The target is an HTH merR-type domain-containing protein from a Planctomycetota bacterium.

Target sequence: MRSDAMREERLTFAELTKLSGLKETLLRRYVMLGLIEPLGKGRGRRLLFDRRAVRRAKLIYMLNKSGYTLEEIRRIFIDSRRRPVEPREGGVE

Starting minibinder sequence: MSEEERAFLRRAERLIEHFADIVRRTFVRKVKSGKESFDEAVRELAEGAEAISELAERYGLSEEFRRRVAREMARDFRRLAAQ

Backbone model:
């Protein structure tokens, strides 16, 4: 008997919404901000996610409800080893 | 390791510790509220812990740090399970 754990879970956005229990508009915002990373665009029609996305969405929601802004959370998740907060550098280039 | 990289890692550690504390306190709150079963609250704690571990690993935080944070998140589990 083969376990589903032997396959990568592939969740549609609708399934992500259902499993996380969060509003679709909020989850869409998480994806647009890069807080939730899809597995890939594969065929270019739909984004696919895995169970890690469900867990991360729930964590992000919990942090946001506790007082972190989504921008603060985004800076932590996306600017990991990368870029300090961009200082004002002047617009002339 | 550069000073900039060290400062980033220290900031990441503090934020991860604070995130872990939020998850832990949320678990305690859910158990005390009784709005969901203890098993469901534990499942959500485990999910939060896994999400935090993934974030810490993405930052390159040490295994020692990650283990310590996981223990901290679970510190109230035994106490509440014994009640």
């Amino acid at each position: 008997m083969r376990s589903d754990a032997m396959r990568e879970e592939r969740l549609t956005f609708a399934e992500l919404t259902k499993l996380s229990g969060l509003k679709e508009t909020l989850l869409r915002r998480y994806v647009m901000l890069g807080l939730i990373e899809p597995l890939g665009k594969g065929r270019g029609r739909r984004l696919l996610f895995d169970r890690r996305a469900v867990r991360r969405a729930k964590l992000i929601y919990m942090l946001n409800k506790s007082g972190y802004t989504l921008e603060e959370i985004r800076r932590i998740f996306i600017d990991s080893r990368r870029r300090p907060v961009e200082p004002r550098e002047g617009g002339v280039e | 390791m550069s000073e900039e990289e060290r400062a980033f890692l220290r900031r990441a550690e503090r934020l991860i510790e604070h995130f872990a504390d939020i998850v832990r306190r949320t678990f305690v709150r859910k158990v005390k509220s009784g709005k969901e079963s203890f098993d469901e609250a534990v499942r959500e704690l485990a999910e939060g812990a896994e999400a935090i571990s993934e974030l810490a690993e993405r930052y390159g935080l040490s295994e020692e740090f990650r283990r310590r944070v996981a223990r901290e998140m679970a510190r109230d589990f035994r106490r509440l399970a014994a009640q």

Every structure and effect described here comes from computational prediction rather than measurement.

The first variant, R11L, ranks far lower than the starting sequence. Arg11, in the binder's first helix, has no consistent contact with the target, yet with leucine there the binder can no longer be placed reliably. The contacts do not explain this, and the starting design remains the parent sequence, on which further changes are made.

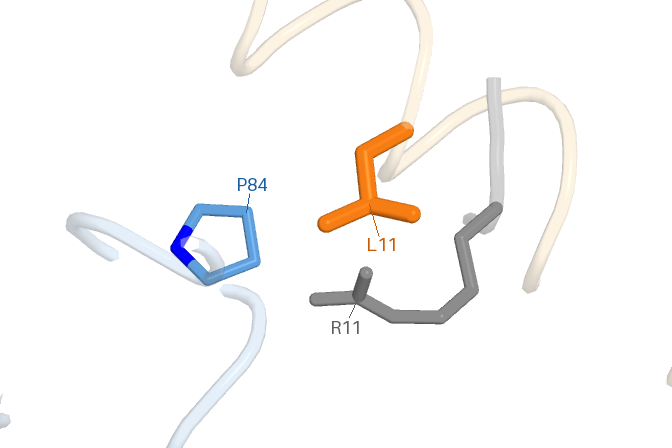
R11L near target Pro84, with the old side chain in gray, the new one in orange and the target in blue. In every panel, a dashed line is a polar contact in that particular model; the text follows the consensus of the predictions, so the two can differ.

With H18F+E47A+L55V, predicted binding is much weaker. In the parent sequence, His18 lies against target Tyr68 and hydrogen bonds to it, while on helix 2 Glu47 rests on target Arg55 and pairs with target Lys58, and Leu55 meets target Phe77. The changes remove a hydrogen-bonding group, a charge and some hydrophobic reach. No dependable complex emerges, and any of the three could be responsible.

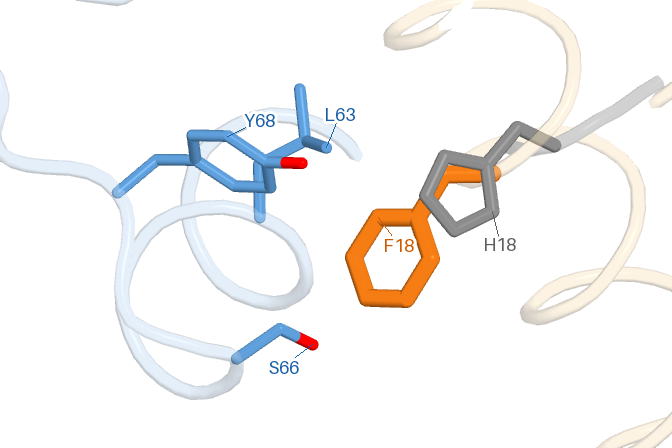
H18F with target Leu63, Ser66 and Tyr68.

L9P+H18R+E47R is computed to be strongly unfavorable. Binder Leu9 has no regular partner on the target, but proline tends to break a helix. Arginine at 18 replaces the ring that meets target Tyr68, and at 47 it reverses the charge facing target Arg55 and Lys58. Each is a plausible reason why the binding mode becomes uncertain.

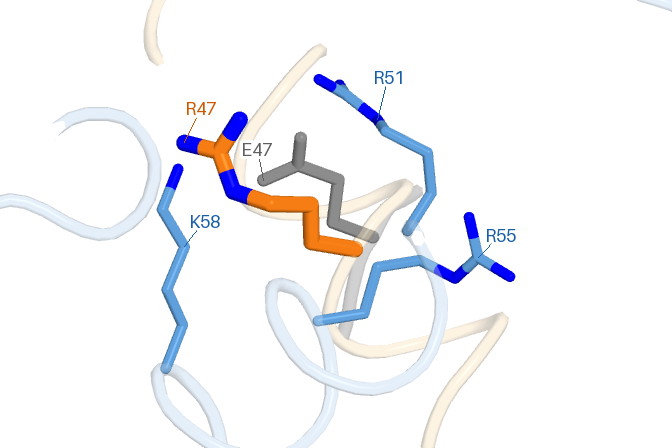
E47R superimposed on the parent pose, beside target Arg51, Arg55 and Lys58.

The single change I52N is expected to reduce affinity sharply. Ile52, on helix 2, makes a hydrophobic contact with target Leu59, and the asparagine variant has no well-defined position on the target. An amide next to leucine would give up water without gaining a hydrogen-bond partner, which probably accounts for the loss.

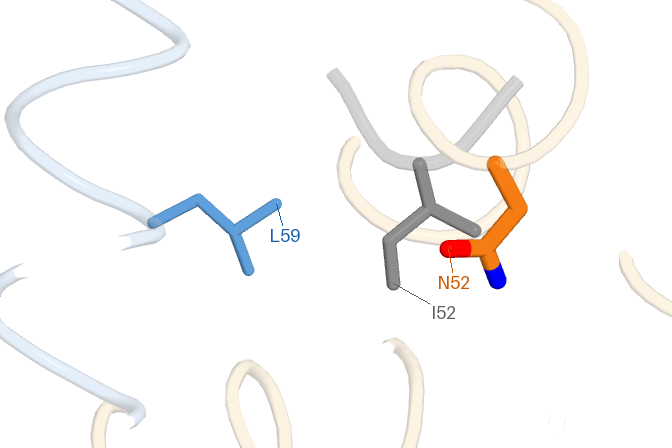
I52N overlaid on the parent pose, with target Leu59.

F27Y+S37T+E50I ranks far higher than the parent sequence. On helix 1, Phe27 has no lasting target contact, whereas Tyr27 reaches target Met62. Loop residue 37 stays out of the interface as either serine or threonine. On helix 2, Ile50 lies against target Arg55 as Glu50 did, and may better suit the aliphatic stretch of that arginine. The salt bridge to target Lys58 also passes from binder Glu47 to Glu44. The gain cannot be assigned to any one change, and all three enter the new parent sequence.

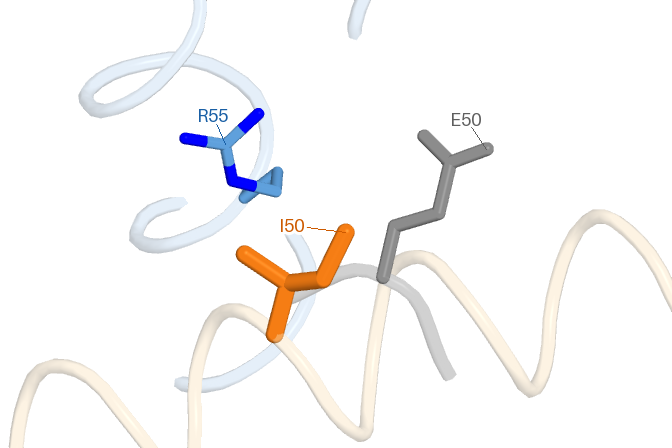
E50I beside target Arg55.

On this background, E54Q makes predicted binding much weaker. Binder Glu54, on helix 2, touches target Arg52 and forms a salt bridge with target Arg55. Glutamine has almost the same shape but no charge, and it leaves the complex poorly defined. The negative charge therefore seems to be what matters beside these arginines.

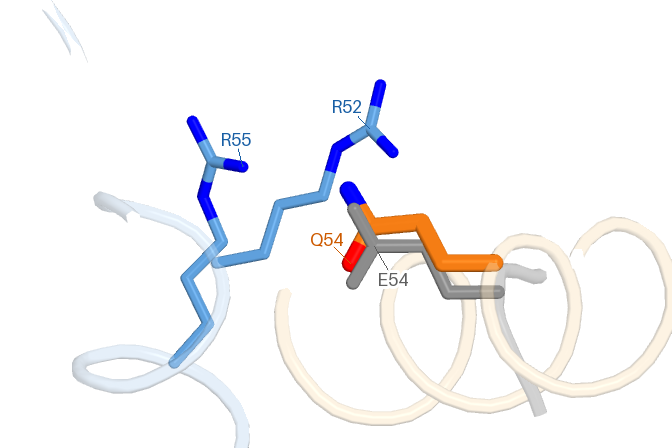
E54Q with target Arg52 and Arg55.

Combining E44Q+E54I+Y59S is computed to be highly unfavorable. Binder Glu44 and Glu54 lose the charges that pair with target Lys58 and Arg55. Binder Tyr59, which hydrogen bonds to the backbone of target Ile76 and leans on target Ser80, becomes a serine that is probably too short to do either. No reliable arrangement is found. Given E54Q, neutralizing position 54 could be enough, so little can be concluded about the other two changes.

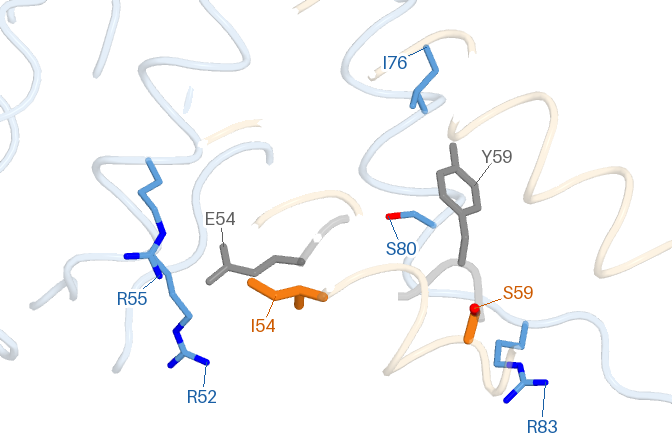
E54I and Y59S on the parent pose, with target Arg52, Arg55, Ile76 and Ser80.

The I52K variant ranks far lower. A charged side chain replaces the isoleucine that meets target Leu59, and the binder's placement becomes uncertain. Together with the asparagine result, this suggests that binder position 52 needs to be nonpolar, and the nearby target Arg55 may make lysine especially unsuitable.

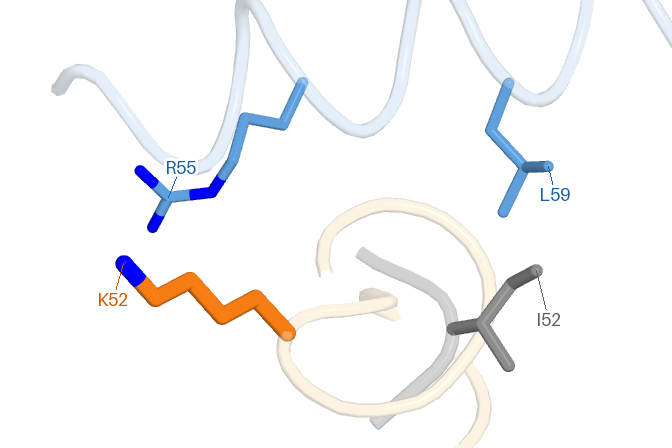
I52K superimposed on the parent pose, near target Arg55 and Leu59.

R58A is expected to enhance affinity. Binder Arg58, on helix 2, has a salt bridge to target Glu37, but it also sits close to target Arg56 and presses against target Arg81. Alanine only grazes target Ser80, Arg81 and Arg82, and the binder shifts on the target. Relief of repulsion between the arginines likely outweighs the lost salt bridge, although the shift may also contribute. Ala58 is carried forward in the parent sequence.

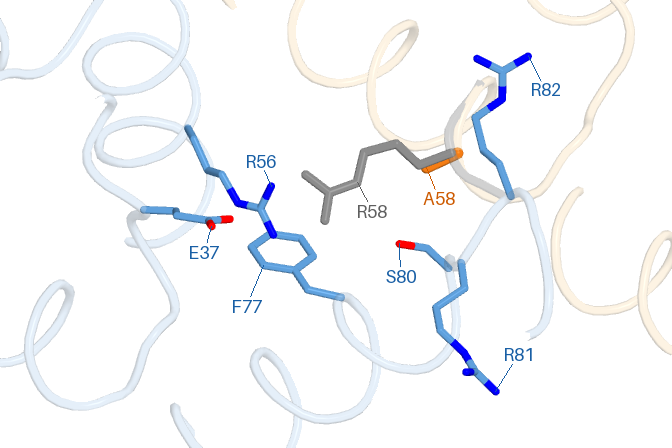
R58A among target Glu37, Arg56, Ser80, Arg81 and Arg82.

Predicted binding is essentially unchanged by F38V. This helix 2 position has no persistent target contact with either side chain, which fits its tolerance of a much smaller residue. The parent sequence keeps Phe38.

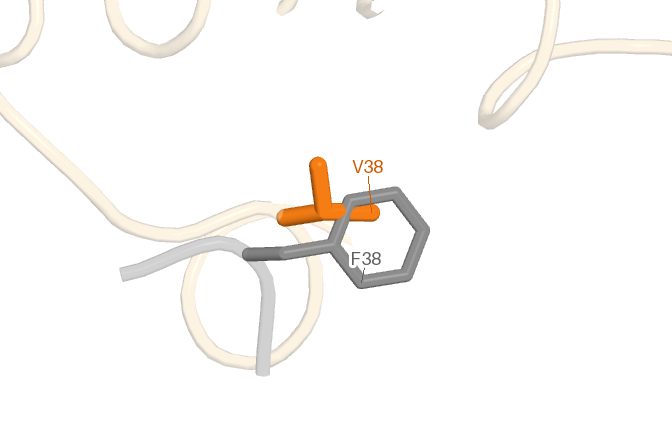
F38V, with no target residue near enough to draw.

E5L ranks about level with the parent sequence. Glu5, early in helix 1, does not engage the target, and leucine merely brushes target Pro84. So marginal a contact probably buries too little surface to matter, and the change is not kept.

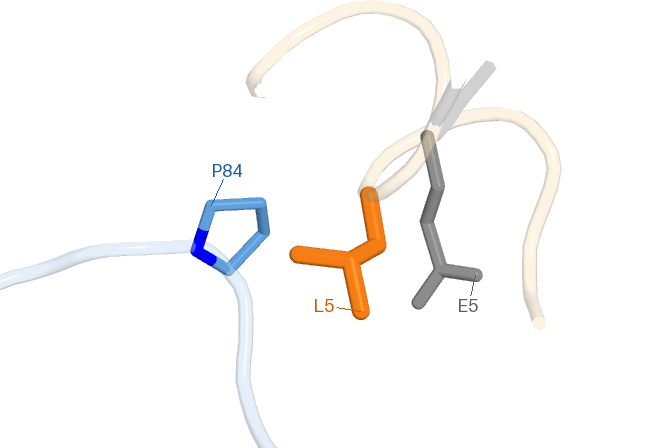
E5L near target Pro84.

For F19Q+E54G+A58L, the computed effect is very unfavorable. Phe19, on helix 1, nestles against target Leu63, Tyr68 and Ile76, a largely hydrophobic patch that glutamine would match poorly. Binder Glu54 now has salt bridges to both target Arg52 and Arg55, and glycine removes that charge while loosening the helix. Leucine adds bulk where binder Ala58 only skims the target. The resulting complex is too uncertain to interpret, and the three effects cannot be separated.

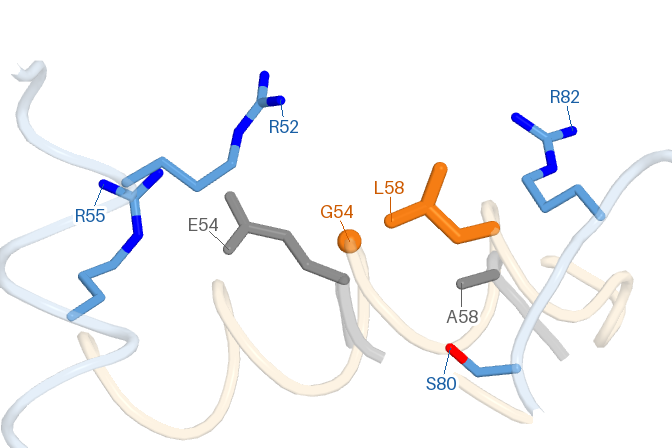
A58L and E54G overlaid on the parent pose, with target Arg52, Arg55, Ser80 and Arg82.

A51D is expected to reduce affinity greatly. Ala51, on helix 2, fits against target Arg55 and Leu59, and with aspartate the binder finds no convincing position. An acid might look attractive beside arginine, but here it would probably crowd a close contact and push a charge against the leucine.

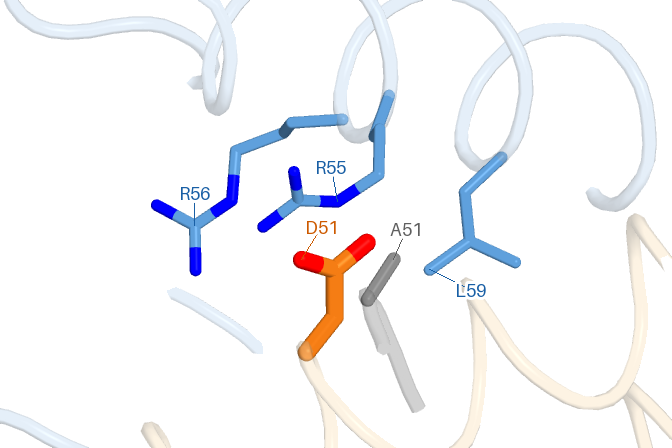
A51D with target Arg55, Arg56 and Leu59.

The change E4A is computed to be roughly neutral. Glu4, near the binder's N terminus, has no stable target contact, while Ala4 touches target Glu86. This peripheral contact brings no evident benefit, so the parent sequence stays as it is.

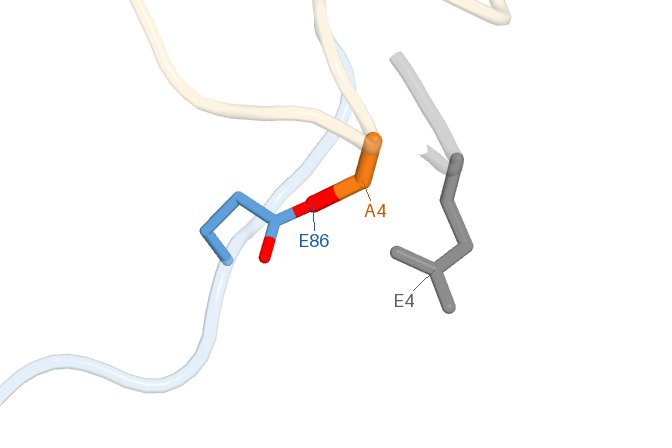
E4A beside target Glu86.

H18W gives much weaker predicted binding. Tryptophan still lies against target Tyr68, but the hydrogen bond made by binder His18 is gone and the binder moves. Aromatic contact alone thus appears insufficient, and histidine's smaller ring may be what positions a polar atom for the bond. The earlier variants containing Phe18 and Arg18 are consistent with this, though both carry other changes.

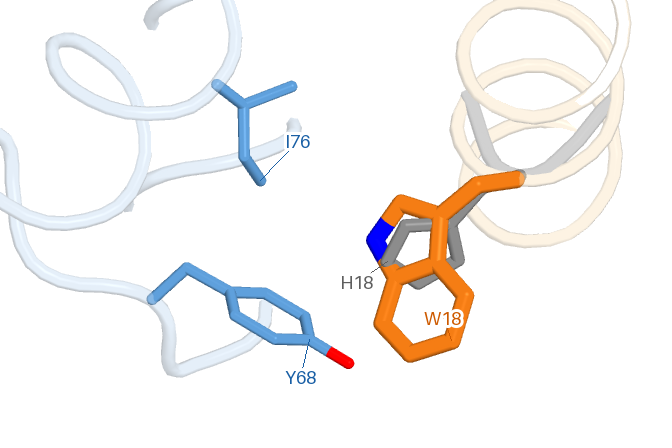
H18W with target Tyr68 and Ile76, the parent binder superimposed on the variant's pose.

With A51E, the design ranks far lower. Glutamate keeps alanine's contacts with target Arg55 and Leu59 and adds salt bridges to target Arg55 and Arg56. However, the binder shifts, and its Glu54 no longer rests against target Arg52. The new ion pairs apparently cannot repay the cost of fitting a larger, charged residue into this spot.

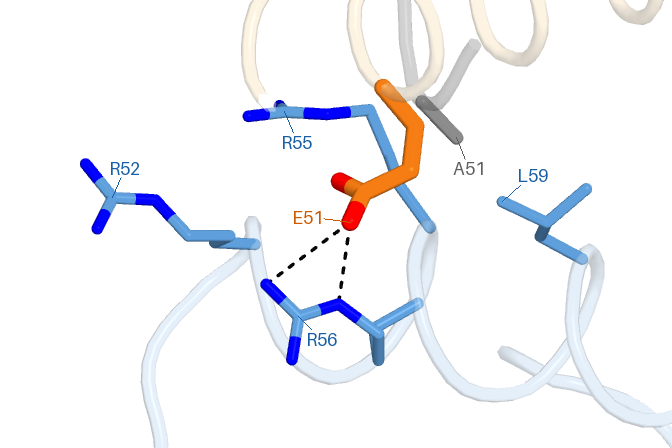
A51E among target Arg52, Arg55, Arg56 and Leu59.

F19N+E44P+A58E is expected to reduce affinity severely. Asparagine takes away the binder ring that covers target Leu63, Tyr68 and Ile76. Proline removes the acid paired with target Lys58 and may distort helix 2. Glutamate at binder position 58 could in principle suit the neighboring target arginines, but with three changes and no trustworthy model of the complex, its own effect is unknown.

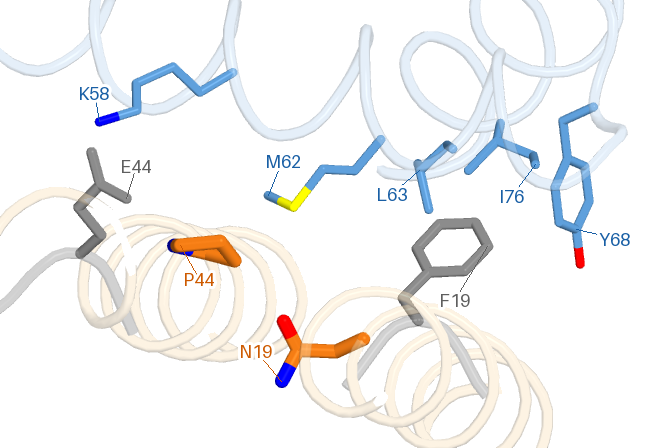
F19N and E44P on the parent pose, with target Lys58, Met62, Leu63, Tyr68 and Ile76.

Predicted binding is far weaker for I22M+I52H+E54Q. Ile22, on helix 1, contacts target Met62, Leu63 and Ser66, and methionine is a more flexible hydrophobic substitute. His52 brings polarity toward target Leu59, and Gln54 cannot form the salt bridges to target Arg52 and Arg55. The binding mode is unresolved. Since positions 52 and 54 are both sensitive to single changes, this variant says little about Met22.

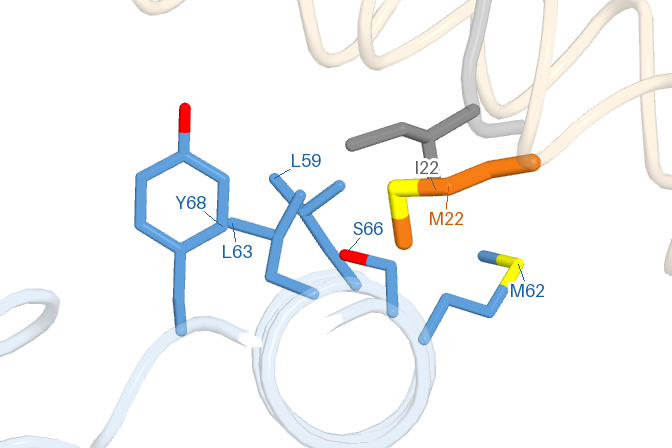
I22M overlaid on the parent pose, with target Met62, Leu63, Ser66 and Tyr68.

A51K is computed to be strongly unfavorable. Lysine puts a long, positive side chain where binder Ala51 meets target Arg55 and Leu59, and no clear placement survives. Repulsion may contribute, but both acids also rank far lower here, so the likelier common cause is too little room for a larger, charged residue of either sign.

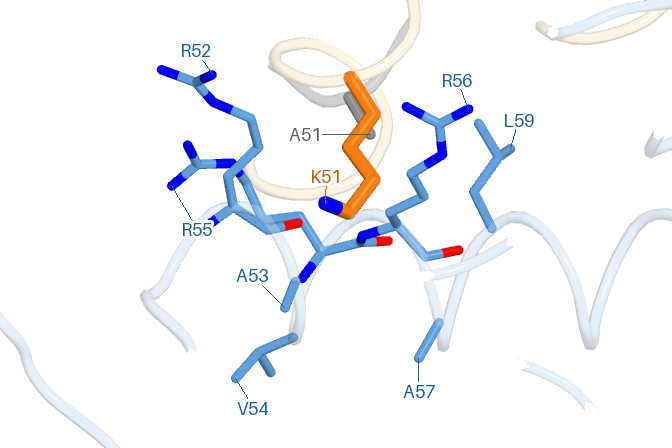
A51K superimposed on the parent pose, near target Arg52, Arg55, Arg56 and Leu59.

The best design overall carries F27Y+S37T+E50I+R58A. It ranks far higher than the starting sequence, and its interface is predicted with confidence.

Final sequence: MSEEERAFLRRAERLIEHFADIVRRTYVRKVKSGKETFDEAVRELAEGAIAISELAEAYGLSEEFRRRVAREMARDFRRLAAQ

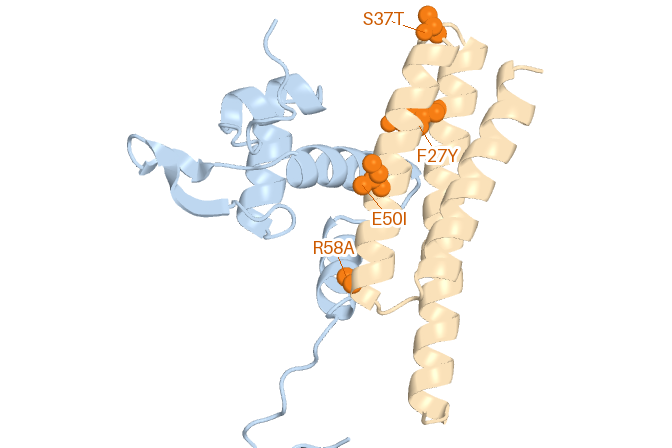
The final complex, with the target in pale blue, the binder in pale orange and side chains that differ from the start as orange spheres.

The predictions favor a binder that presents a hydrophobic face on two helices, with acids toward the target's basic residues. On helix 1, Phe19 covers target Leu63, Tyr68 and Ile76, Leu15 adds to the Ile76 contact, and Ile22, Val23, Thr26 and Tyr27 gather around target Met62. Position 18 is best served by histidine, which both touches and hydrogen bonds to target Tyr68. On helix 2, the clearest preferences are a small Ala51 and a nonpolar Ile52 against target Leu59, and a negatively charged Glu54 for target Arg52 and Arg55. Binder Glu44 pairs with target Lys58, Glu47 and Ile50 lie along target Arg55, Leu55 meets target Phe77, and Tyr59 hydrogen bonds to the backbone of target Ile76. These last positions, like the hydrophobic contacts of helix 1, are never tested singly.

At binder position 58, alanine is preferred over an arginine facing the target's own arginines. The predictions argue against larger charged residues at 51, polar ones at 52, loss of the charge at 54 and tryptophan at 18. The changes tried at 4, 5 and 38 offer no computed gain, while R11L cautions that a residue without steady target contacts is not always free to change.